Nanobody design against an Acinetobacter MmoB/DmpM family protein

A glycine just past the end of a helix marks this site on the target, an MmoB/DmpM family protein from Acinetobacter. Having no side chain, it leaves the backbone open amid acidic and hydrophobic neighbours.

Target sequence: MSQDKHEQDFVGPILGVGEVAEAAEEAVYIDNPDREIRIVKNSGYVRIEARGMCKITVETMADILGREFRLGELERSMPGFAGFVRTGDDEIIFMSSSK

Starting nanobody: QVQLVESGGGLVQAGGSLRLSCAASGITISLYAMAWYRQDPGKQRALVARISRVGLIHYDDSVKGRFTISRDNAKNTVHLQMNSLKPEDTAVYYCNAWSYRLGGNYWGQGTQVTVSS

Here is the predicted structure of the unmutated complex.
């Protein structure tokens, strides 16, 4: 039986429930089309993860929300994350290695 | 030229219904988020309802359960079904089309909705 402690290469944000989390649940599939996606919902939070790398772009979030979106809004909704994070102007990327 | 043309406004008694329509030309609305805003005299426009390009819908709390936004991409139209109208729904209603990718933000001329008690 495979043990959950060996799924360390799943990475991504933990988001508080709400409009941003709902949009990110869809965005993660669009922005990571060839990766295994795992979404785990708990009391008040949504863990959105992809194997190896998880990318979320401003463009995809704005298209889903139908309004202007900036990464600061995601960050305010994100109490934690798995992996290492790199923030660009129009995207945020979570990685299993920081190199 | 991009044009958004609203229709369906008018005078209605409290408790009544109206259906607002917005016909778009110069854009293909399937590529845009569509929304209805309202404007009261002396105030900024306020969001009433929005439907994103992929169908995610948001309503202002004051209209939830009474108003329904819908889009018909084939006819290039968006609608706002307004039920159980109240005097406080009285305002000018504007159609809006917005796209992050295409950079467009377009507005109609507005249609007056007046709800009498």
């Amino acid at each position: 039986m495979s043990q959950d402690k060996h799924e360390q290469d799943f990475v991504g944000p933990i988001l508080g429930v709400g409009e941003v989390a709902e949009a990110a649940e869809e965005a993660v599939y669009i922005d990571n089309p060839d990766r295994e996606i795992r979404i785990v919902k708990n009391s008040g939070y949504v863990r959105i993860e992809a194997r190896g790398m998880c990318k979320i772009t401003v463009e995809t979030m704005a298209d889903i929300l139908g309004r202007e979106f900036r990464l600061g809004e995601l960050e305010r909704s994100m109490p934690g994350f798995a992996g290492f994070v790199r923030t660009g102007d129009d995207e945020i990327i979570f990685m299993s290695s920081s190199k | 030229q991009v044009q958004l043309v609203e229709s369906g406004g008018g005078l209605v008694q409290a408790g009544g219904s109206l259906r607002l329509s917005c016909a778009a030309s110069g854009i293909t609305i399937s590529l845009y988020a569509m929304a209805w805003y309202r404007q009261d005299p002396g105030k900024q426009r306020a969001l009433v309802a929005r439907i994103s390009r992929v169908g995610l819908i948001h309503y202002d709390d004051s209209v939830k359960g009474r108003f329904t936004i819908s889009r018909d991409n084939a006819k290039n139209t968006v609608h706002l079904q307004m039920n159980s109208l109240k005097p406080e729904d009285t305002a000018v209603y504007y159609c809006n089309a917005w796209s992050y990718r295409l950079g467009g933000n377009y507005w109609g001329q507005g249609t007056q909705v007046t709800v009498s008690s």

Residues are numbered sequentially along each chain, not by an antibody scheme. Every mutation is in the nanobody, and each variant is made from and compared with the incumbent, the best design so far. All structures and effects here come from computation, and none is measured in the laboratory.

1. What do R50F, R53T and V54F do together in CDR2? Arg50 forms a salt bridge with target Glu19, hydrogen-bonds to the Leu65 backbone and lies against Gly66 and the like-charged Arg67. Arg53 pairs with target Asp63, and Val54 touches Ile64. Prediction: The variant ranks worse, and the starting design stays. No reliable pose emerges, so the three mutations cannot be judged separately.

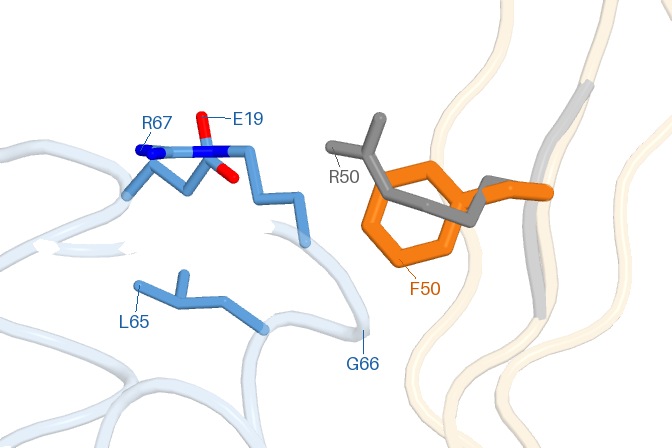
R50F overlaid on the earlier pose near Glu19, Leu65, Gly66 and Arg67, with the old side chain gray, the new one orange and target residues blue. Here and below, any dashes link polar atoms that lie close in one sampled model; the text follows the consensus of the predictions, so the two can differ.

2. How does the nanobody fare with A33Y, L56S and Y100H? Ala33 in CDR1 rests on target Gly66, Leu56 in CDR2 on Ile64 and Leu65, and Tyr100 in CDR3 on Val58, Glu59 and Ala62. Prediction: The set is expected to reduce affinity and is dropped. Its placement is uncertain, but crowding at position 33 or lost hydrophobic surface at 56 could contribute.

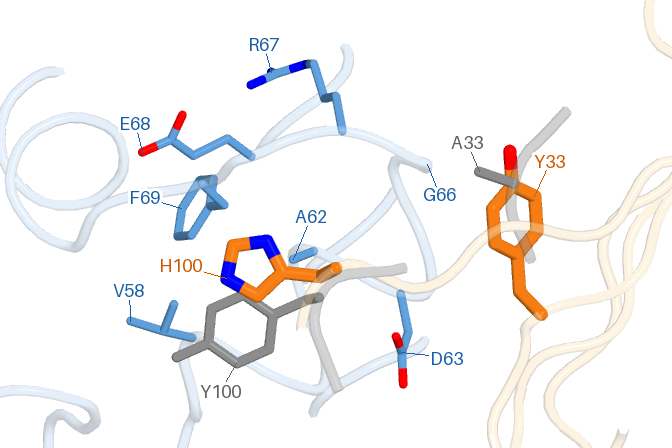
Y100H and A33Y with target Val58, Ala62, Asp63 and Gly66 to Phe69.

3. What follows from V54Y and Y100R? Val54 touches only target Ile64, while Tyr100 lies along the helix at Val58, Glu59 and Ala62. Prediction: The variant is predicted to bind more tightly and becomes the incumbent. Tyr54 packs against target Ile30, Asp63 and Ile64 and hydrogen-bonds to Asp63, while Arg100 forms a salt bridge with Glu68. Longer reach and a positive charge facing an acidic surface may both help.

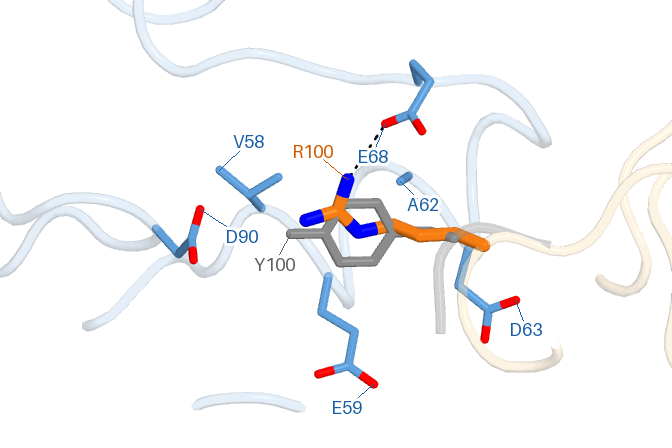
Y100R with target Val58, Glu59, Ala62, Asp63, Glu68 and Asp90.

4. What is the effect of A33I alone, where the alanine's methyl group meets target Gly66? Prediction: It is strongly negative, and alanine stays. The complex has no dependable pose. The nanobody probably approaches the target backbone too closely here to fit a bulky, branched side chain.

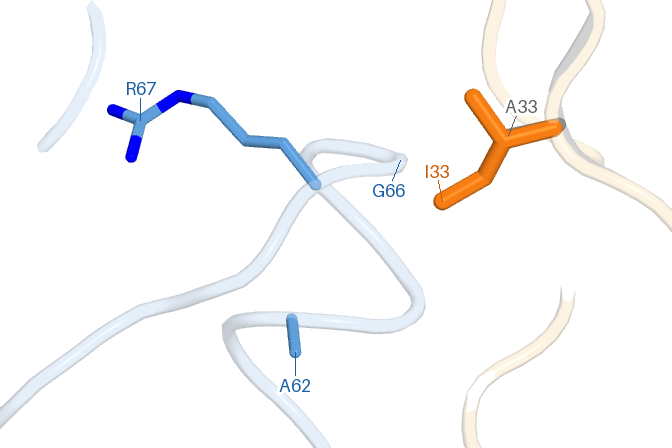
A33I overlaid on the earlier pose near target Ala62, Gly66 and Arg67.

5. Where do R50Y, S52T and Y54L lead? Arg50 links target Glu19 with the Leu65 to Arg67 stretch, Ser52 hydrogen-bonds to the Ile64 backbone, and Tyr54 contacts Ile30, Asp63 and Ile64. Prediction: The variant ranks far worse and is set aside, with no trustworthy model of the complex. Disturbing three polar contacts in CDR2 at once may explain this.

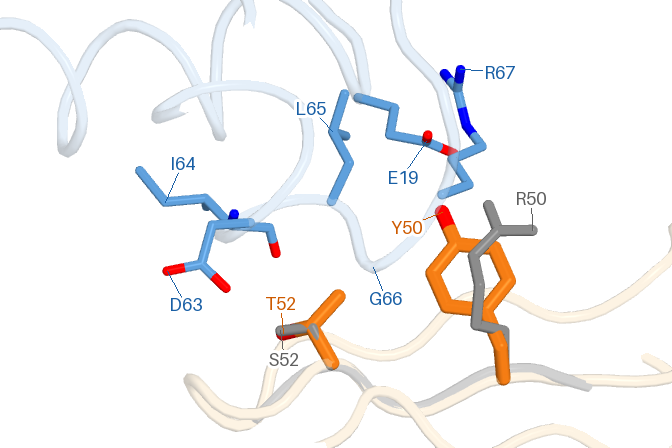
R50Y and S52T overlaid on the earlier pose near target Glu19 and Asp63 to Arg67.

6. What about A33L, R50Y and W98K? Ala33, Arg50 and the CDR3 residue Trp98 all touch target Gly66. Arg50 also bonds to Glu19 and Leu65, and Trp98 covers Arg67 and Glu68. Prediction: The combination is predicted to impair binding severely, so the incumbent holds. No clear pose results. Leucine may crowd position 33 as isoleucine seems to, and lysine removes a broad ring from the target loop.

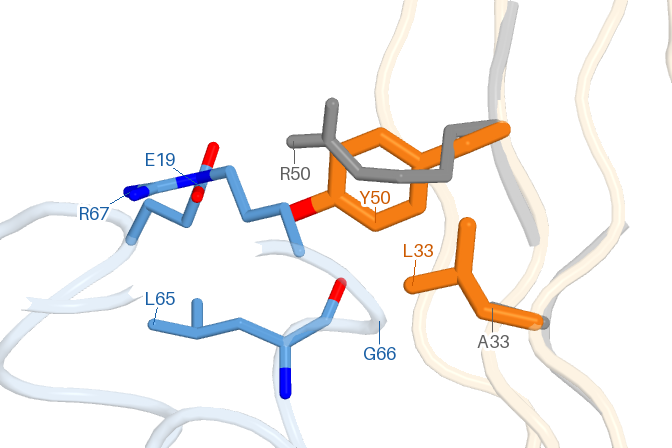
R50Y and A33L overlaid on the earlier pose near target Glu19, Leu65, Gly66 and Arg67.

7. How do R53T, N96K and W98Y change things? Arg53 forms a salt bridge with target Asp63, Asn96 in CDR3 has no consistent partner, and Trp98 lies over Gly66 to Glu68. Prediction: They are expected to enhance affinity greatly, and all are carried forward. Thr53 hydrogen-bonds to target Asp63 through both side chain and backbone. Lys96 bonds to the Gly66 backbone, and Tyr98 adds packing on Ala62 and a bond to the Glu68 backbone. Elsewhere, Ser52 now touches target Asp63, Arg100 trades its Glu68 salt bridge for contact with Val58 and Glu59, and Arg50 loses its bonds to Glu19 and Leu65. The interface seems to resettle around new hydrogen bonds, with no single mutation shown to be responsible.

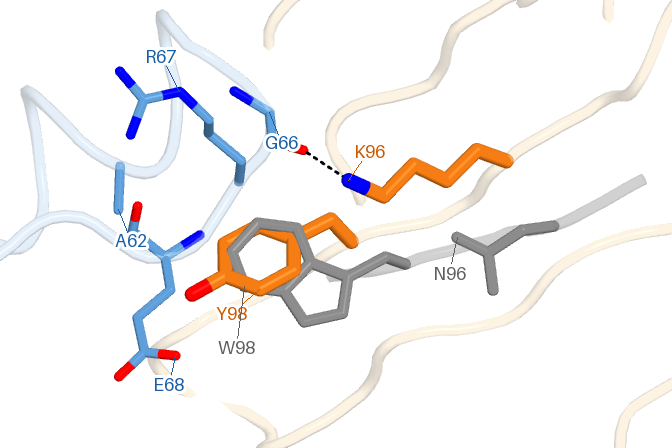
W98Y and N96K with target Ala62, Gly66, Arg67 and Glu68.

8. What happens with R50M, L56Y and Y98K? Arg50 now hydrogen-bonds to the backbone of target Ile64 and touches Leu65, Leu56 meets Glu26 and Ile64, and Tyr98 spans Ala62 and Gly66 to Glu68. Prediction: The variant is predicted to bind much more weakly and is discarded. Its pose is unresolved. Methionine lacks arginine's hydrogen-bond donors, and lysine may sit poorly beside target Arg67.

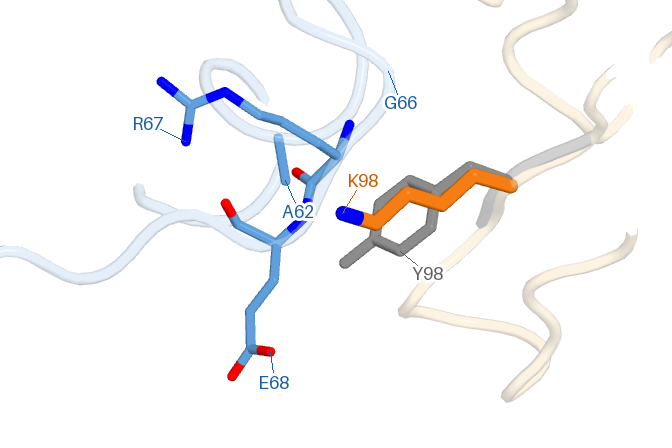
Y98K overlaid on the earlier pose near target Ala62 and Gly66 to Glu68.

9. What comes of A33D and L56V? Ala33 only grazes target Asp63 and Gly66, and Leu56 rests against Glu26 and Ile64. Prediction: The predicted effect is strongly negative, and neither is kept. No credible pose is found. An aspartate near target Asp63 could be repelled, and valine may fall short of its partners.

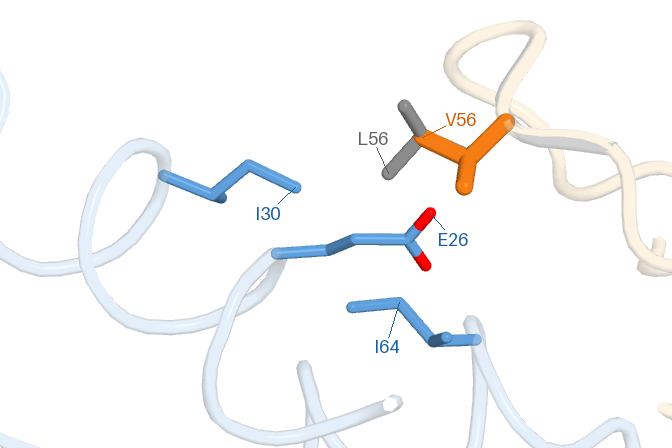
L56V overlaid on the earlier pose near target Glu26, Ile30 and Ile64.

10. How does the pair S52K and L56Y compare, given that Ser52 touches target Asp63 and Leu56 touches Glu26 and Ile64? Prediction: It ranks far worse, leaving the incumbent in place. The docking is uncertain. Lysine's charge would seem to suit Asp63, but either new side chain may be too large for the space.

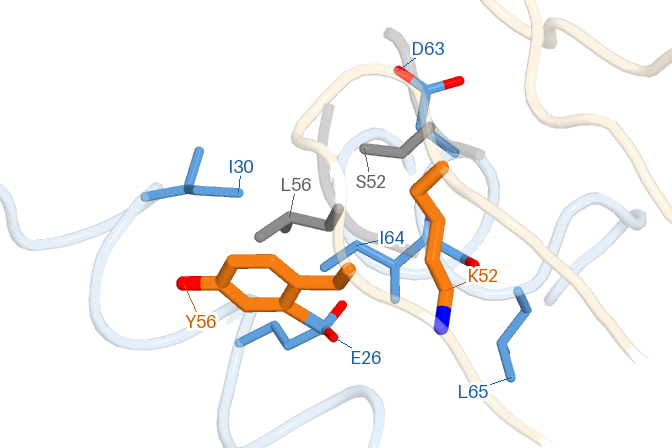
L56Y and S52K with target Glu26, Ile30 and Asp63 to Leu65.

11. What does Y98W do by itself? Tyr98 packs against target Ala62 and Gly66 to Glu68, and hydrogen-bonds to the Glu68 backbone. Prediction: Returning to tryptophan is predicted to impair binding, so tyrosine stays. Trp98 still covers the target loop, but loses Ala62 and bonds to the Arg67 backbone instead. The smaller ring probably fits better between helix and loop.

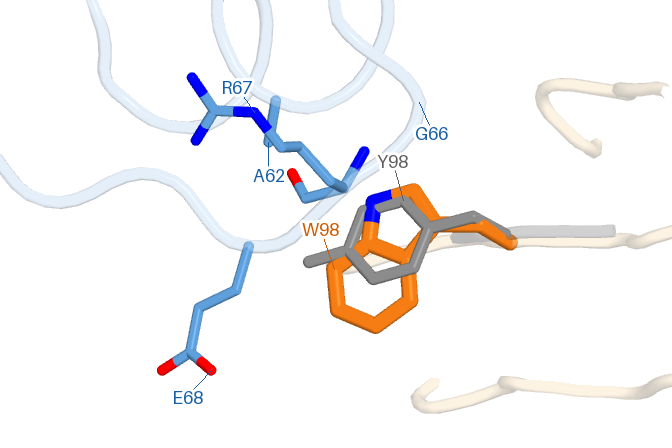
Y98W with target Ala62, Gly66, Arg67 and Glu68.

12. What results from S52D with L56I? Ser52 sits against target Asp63, and Leu56 against Glu26 and Ile64. Prediction: The pair is expected to reduce affinity sharply and is not adopted. No firm pose is available. Isoleucine preserves size and hydrophobicity, so repulsion between Asp52 and target Asp63 is the likelier cause.

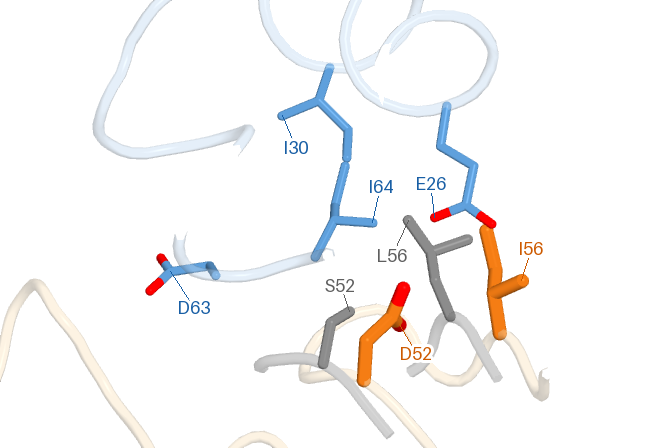
L56I and S52D with target Glu26, Ile30, Asp63 and Ile64.

13. Where does a variant with T53L, L56A and R100K stand? Thr53 hydrogen-bonds twice to target Asp63, and Leu56 contacts Glu26 and Ile64. Arg100 lies on Val58, Glu59 and Ala62, with salt bridges to Glu59 and Asp90. Prediction: It ranks worse, and the incumbent remains. Leu53 touches target Asp63 without hydrogen bonds, and Ala56 loses Ile64. Lys100 gives up Val58 and both salt bridges, pairing with Glu68 and bonding through its backbone to Asp63. Ser52 shifts to target Ile64 and Arg50 regains Glu19, but the gains apparently do not cover the losses.

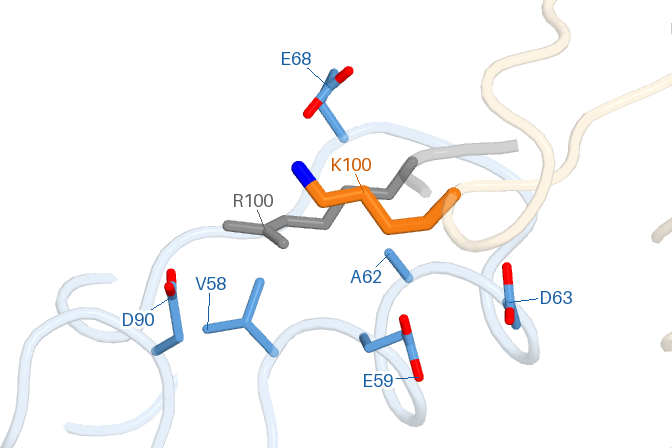
R100K with target Val58, Glu59, Ala62, Asp63, Glu68 and Asp90.

14. What do S52N, T53G and Y98L bring? Ser52 and Thr53 both meet target Asp63, while Tyr98 covers Ala62 and Gly66 to Glu68. Prediction: Much weaker binding is predicted, and the set is dropped. With no convincing pose, the loss of threonine's hydroxyl and of the aromatic ring are only possible explanations.

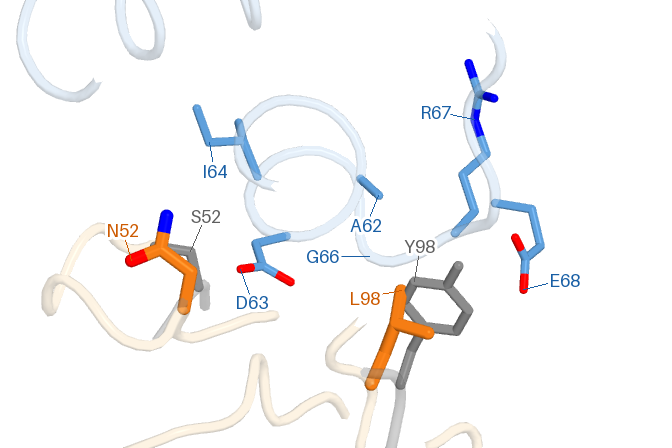
Y98L and S52N with target Ala62, Asp63, Ile64 and Gly66 to Glu68.

15. How do A33Y and R100F play out? Ala33 brushes target Asp63 and Gly66, and Arg100 pairs with Glu59 and Asp90. Prediction: The variant ranks far worse and is not retained. Its binding mode is unclear. Phenylalanine cannot form salt bridges, and tyrosine again puts bulk where there seems to be little room.

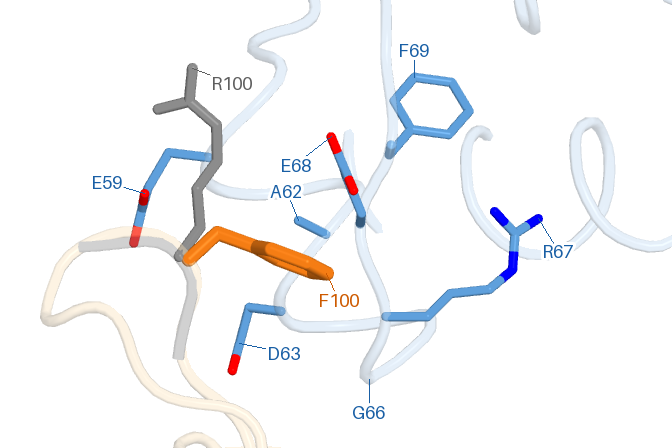
R100F overlaid on the earlier pose near target Glu59, Ala62, Asp63 and Gly66 to Phe69.

16. What is the outcome of T53I, K96L and Y98R? Thr53 hydrogen-bonds to target Asp63, Lys96 to the Gly66 backbone and Tyr98 to the Glu68 backbone. Prediction: The predicted effect is heavily negative, so all three residues stay as they are. The complex cannot be modelled with confidence. Two polar side chains become hydrophobic, and the new arginine may be repelled by target Arg67.

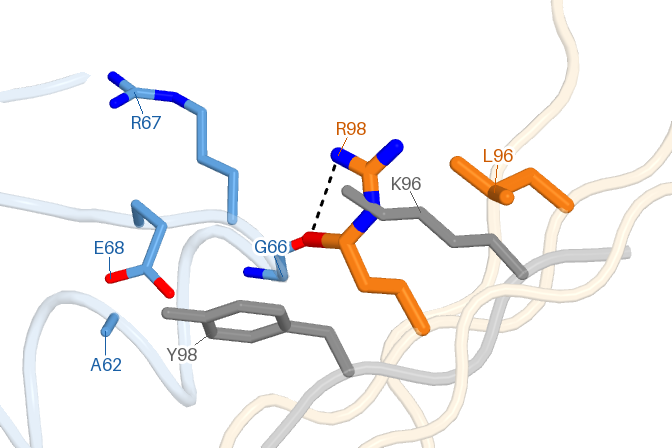
Y98R and K96L with target Ala62, Gly66, Arg67 and Glu68.

17. What if A33S adds a hydroxyl while Y98F removes one? Ala33 lightly contacts target Asp63 and Gly66, and Tyr98 packs on Ala62 and Gly66 to Glu68, bonding to the Glu68 backbone. Prediction: The variant ranks about the same, and the incumbent is kept. Ser33 hydrogen-bonds to the backbone of target Asp63, while Phe98 keeps the packing but loses the Glu68 bond. The changes may offset each other, or each may matter little.

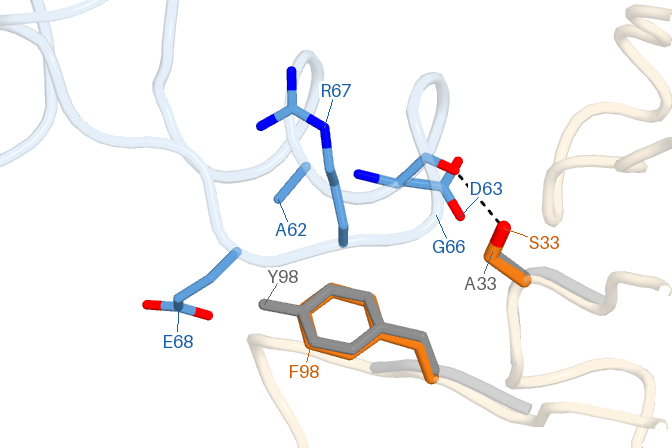
Y98F and A33S with target Ala62, Asp63 and Gly66 to Glu68.

18. What does L56I do alone, where leucine packs against target Glu26 and Ile64? Prediction: It is predicted to improve binding and is carried forward. Ile56 touches the same two residues, so the contacts do not explain the gain. The result does point to S52D as the harmful mutation in variant 12.

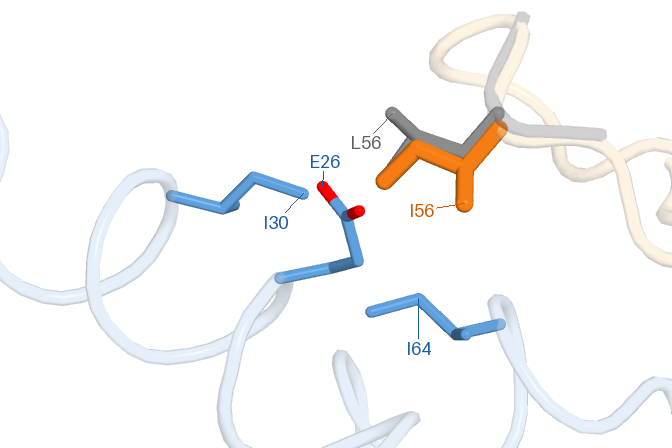
L56I with target Glu26, Ile30 and Ile64.

Variant 18 is the best overall. It carries R53T, V54Y, L56I, N96K, W98Y and Y100R, ranks far better than the starting nanobody and has a confidently modelled interface.

Final nanobody: QVQLVESGGGLVQAGGSLRLSCAASGITISLYAMAWYRQDPGKQRALVARISTYGIIHYDDSVKGRFTISRDNAKNTVHLQMNSLKPEDTAVYYCKAYSRRLGGNYWGQGTQVTVSS

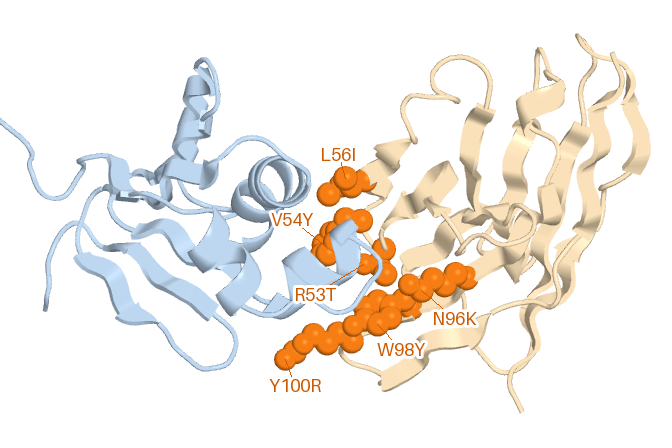
The final complex, with the target pale blue, the nanobody pale orange and side chains that differ from the start as orange spheres.

What does this target want from a binder? Around target Gly66, the predictions favor a single aromatic ring at nanobody position 98, with tyrosine ahead of tryptophan, and Lys96 bonding to the open backbone. At target Asp63 they favor small, uncharged residues: alanine or perhaps serine at 33, serine at 52 and hydrogen-bonding threonine at 53.

On the flanks, the favored design sets Tyr54 against target Ile30 and Ile56 against Glu26 and Ile64. Arg100 supplies positive charge to target Glu59 and Asp90, and Arg101 bonds to Glu59 through its backbone. Arg50 bonds to the backbone of target Ile64, and every variant replacing it ranks worse, though it is never changed alone.

The predictions argue against bulk at position 33 and aspartate at 52. Less certainly, since these mutations come only in combinations, they disfavor aspartate at 33, larger residues at 52, non-aromatic residues at 98 and removing the polar groups at 53, 96 and 100.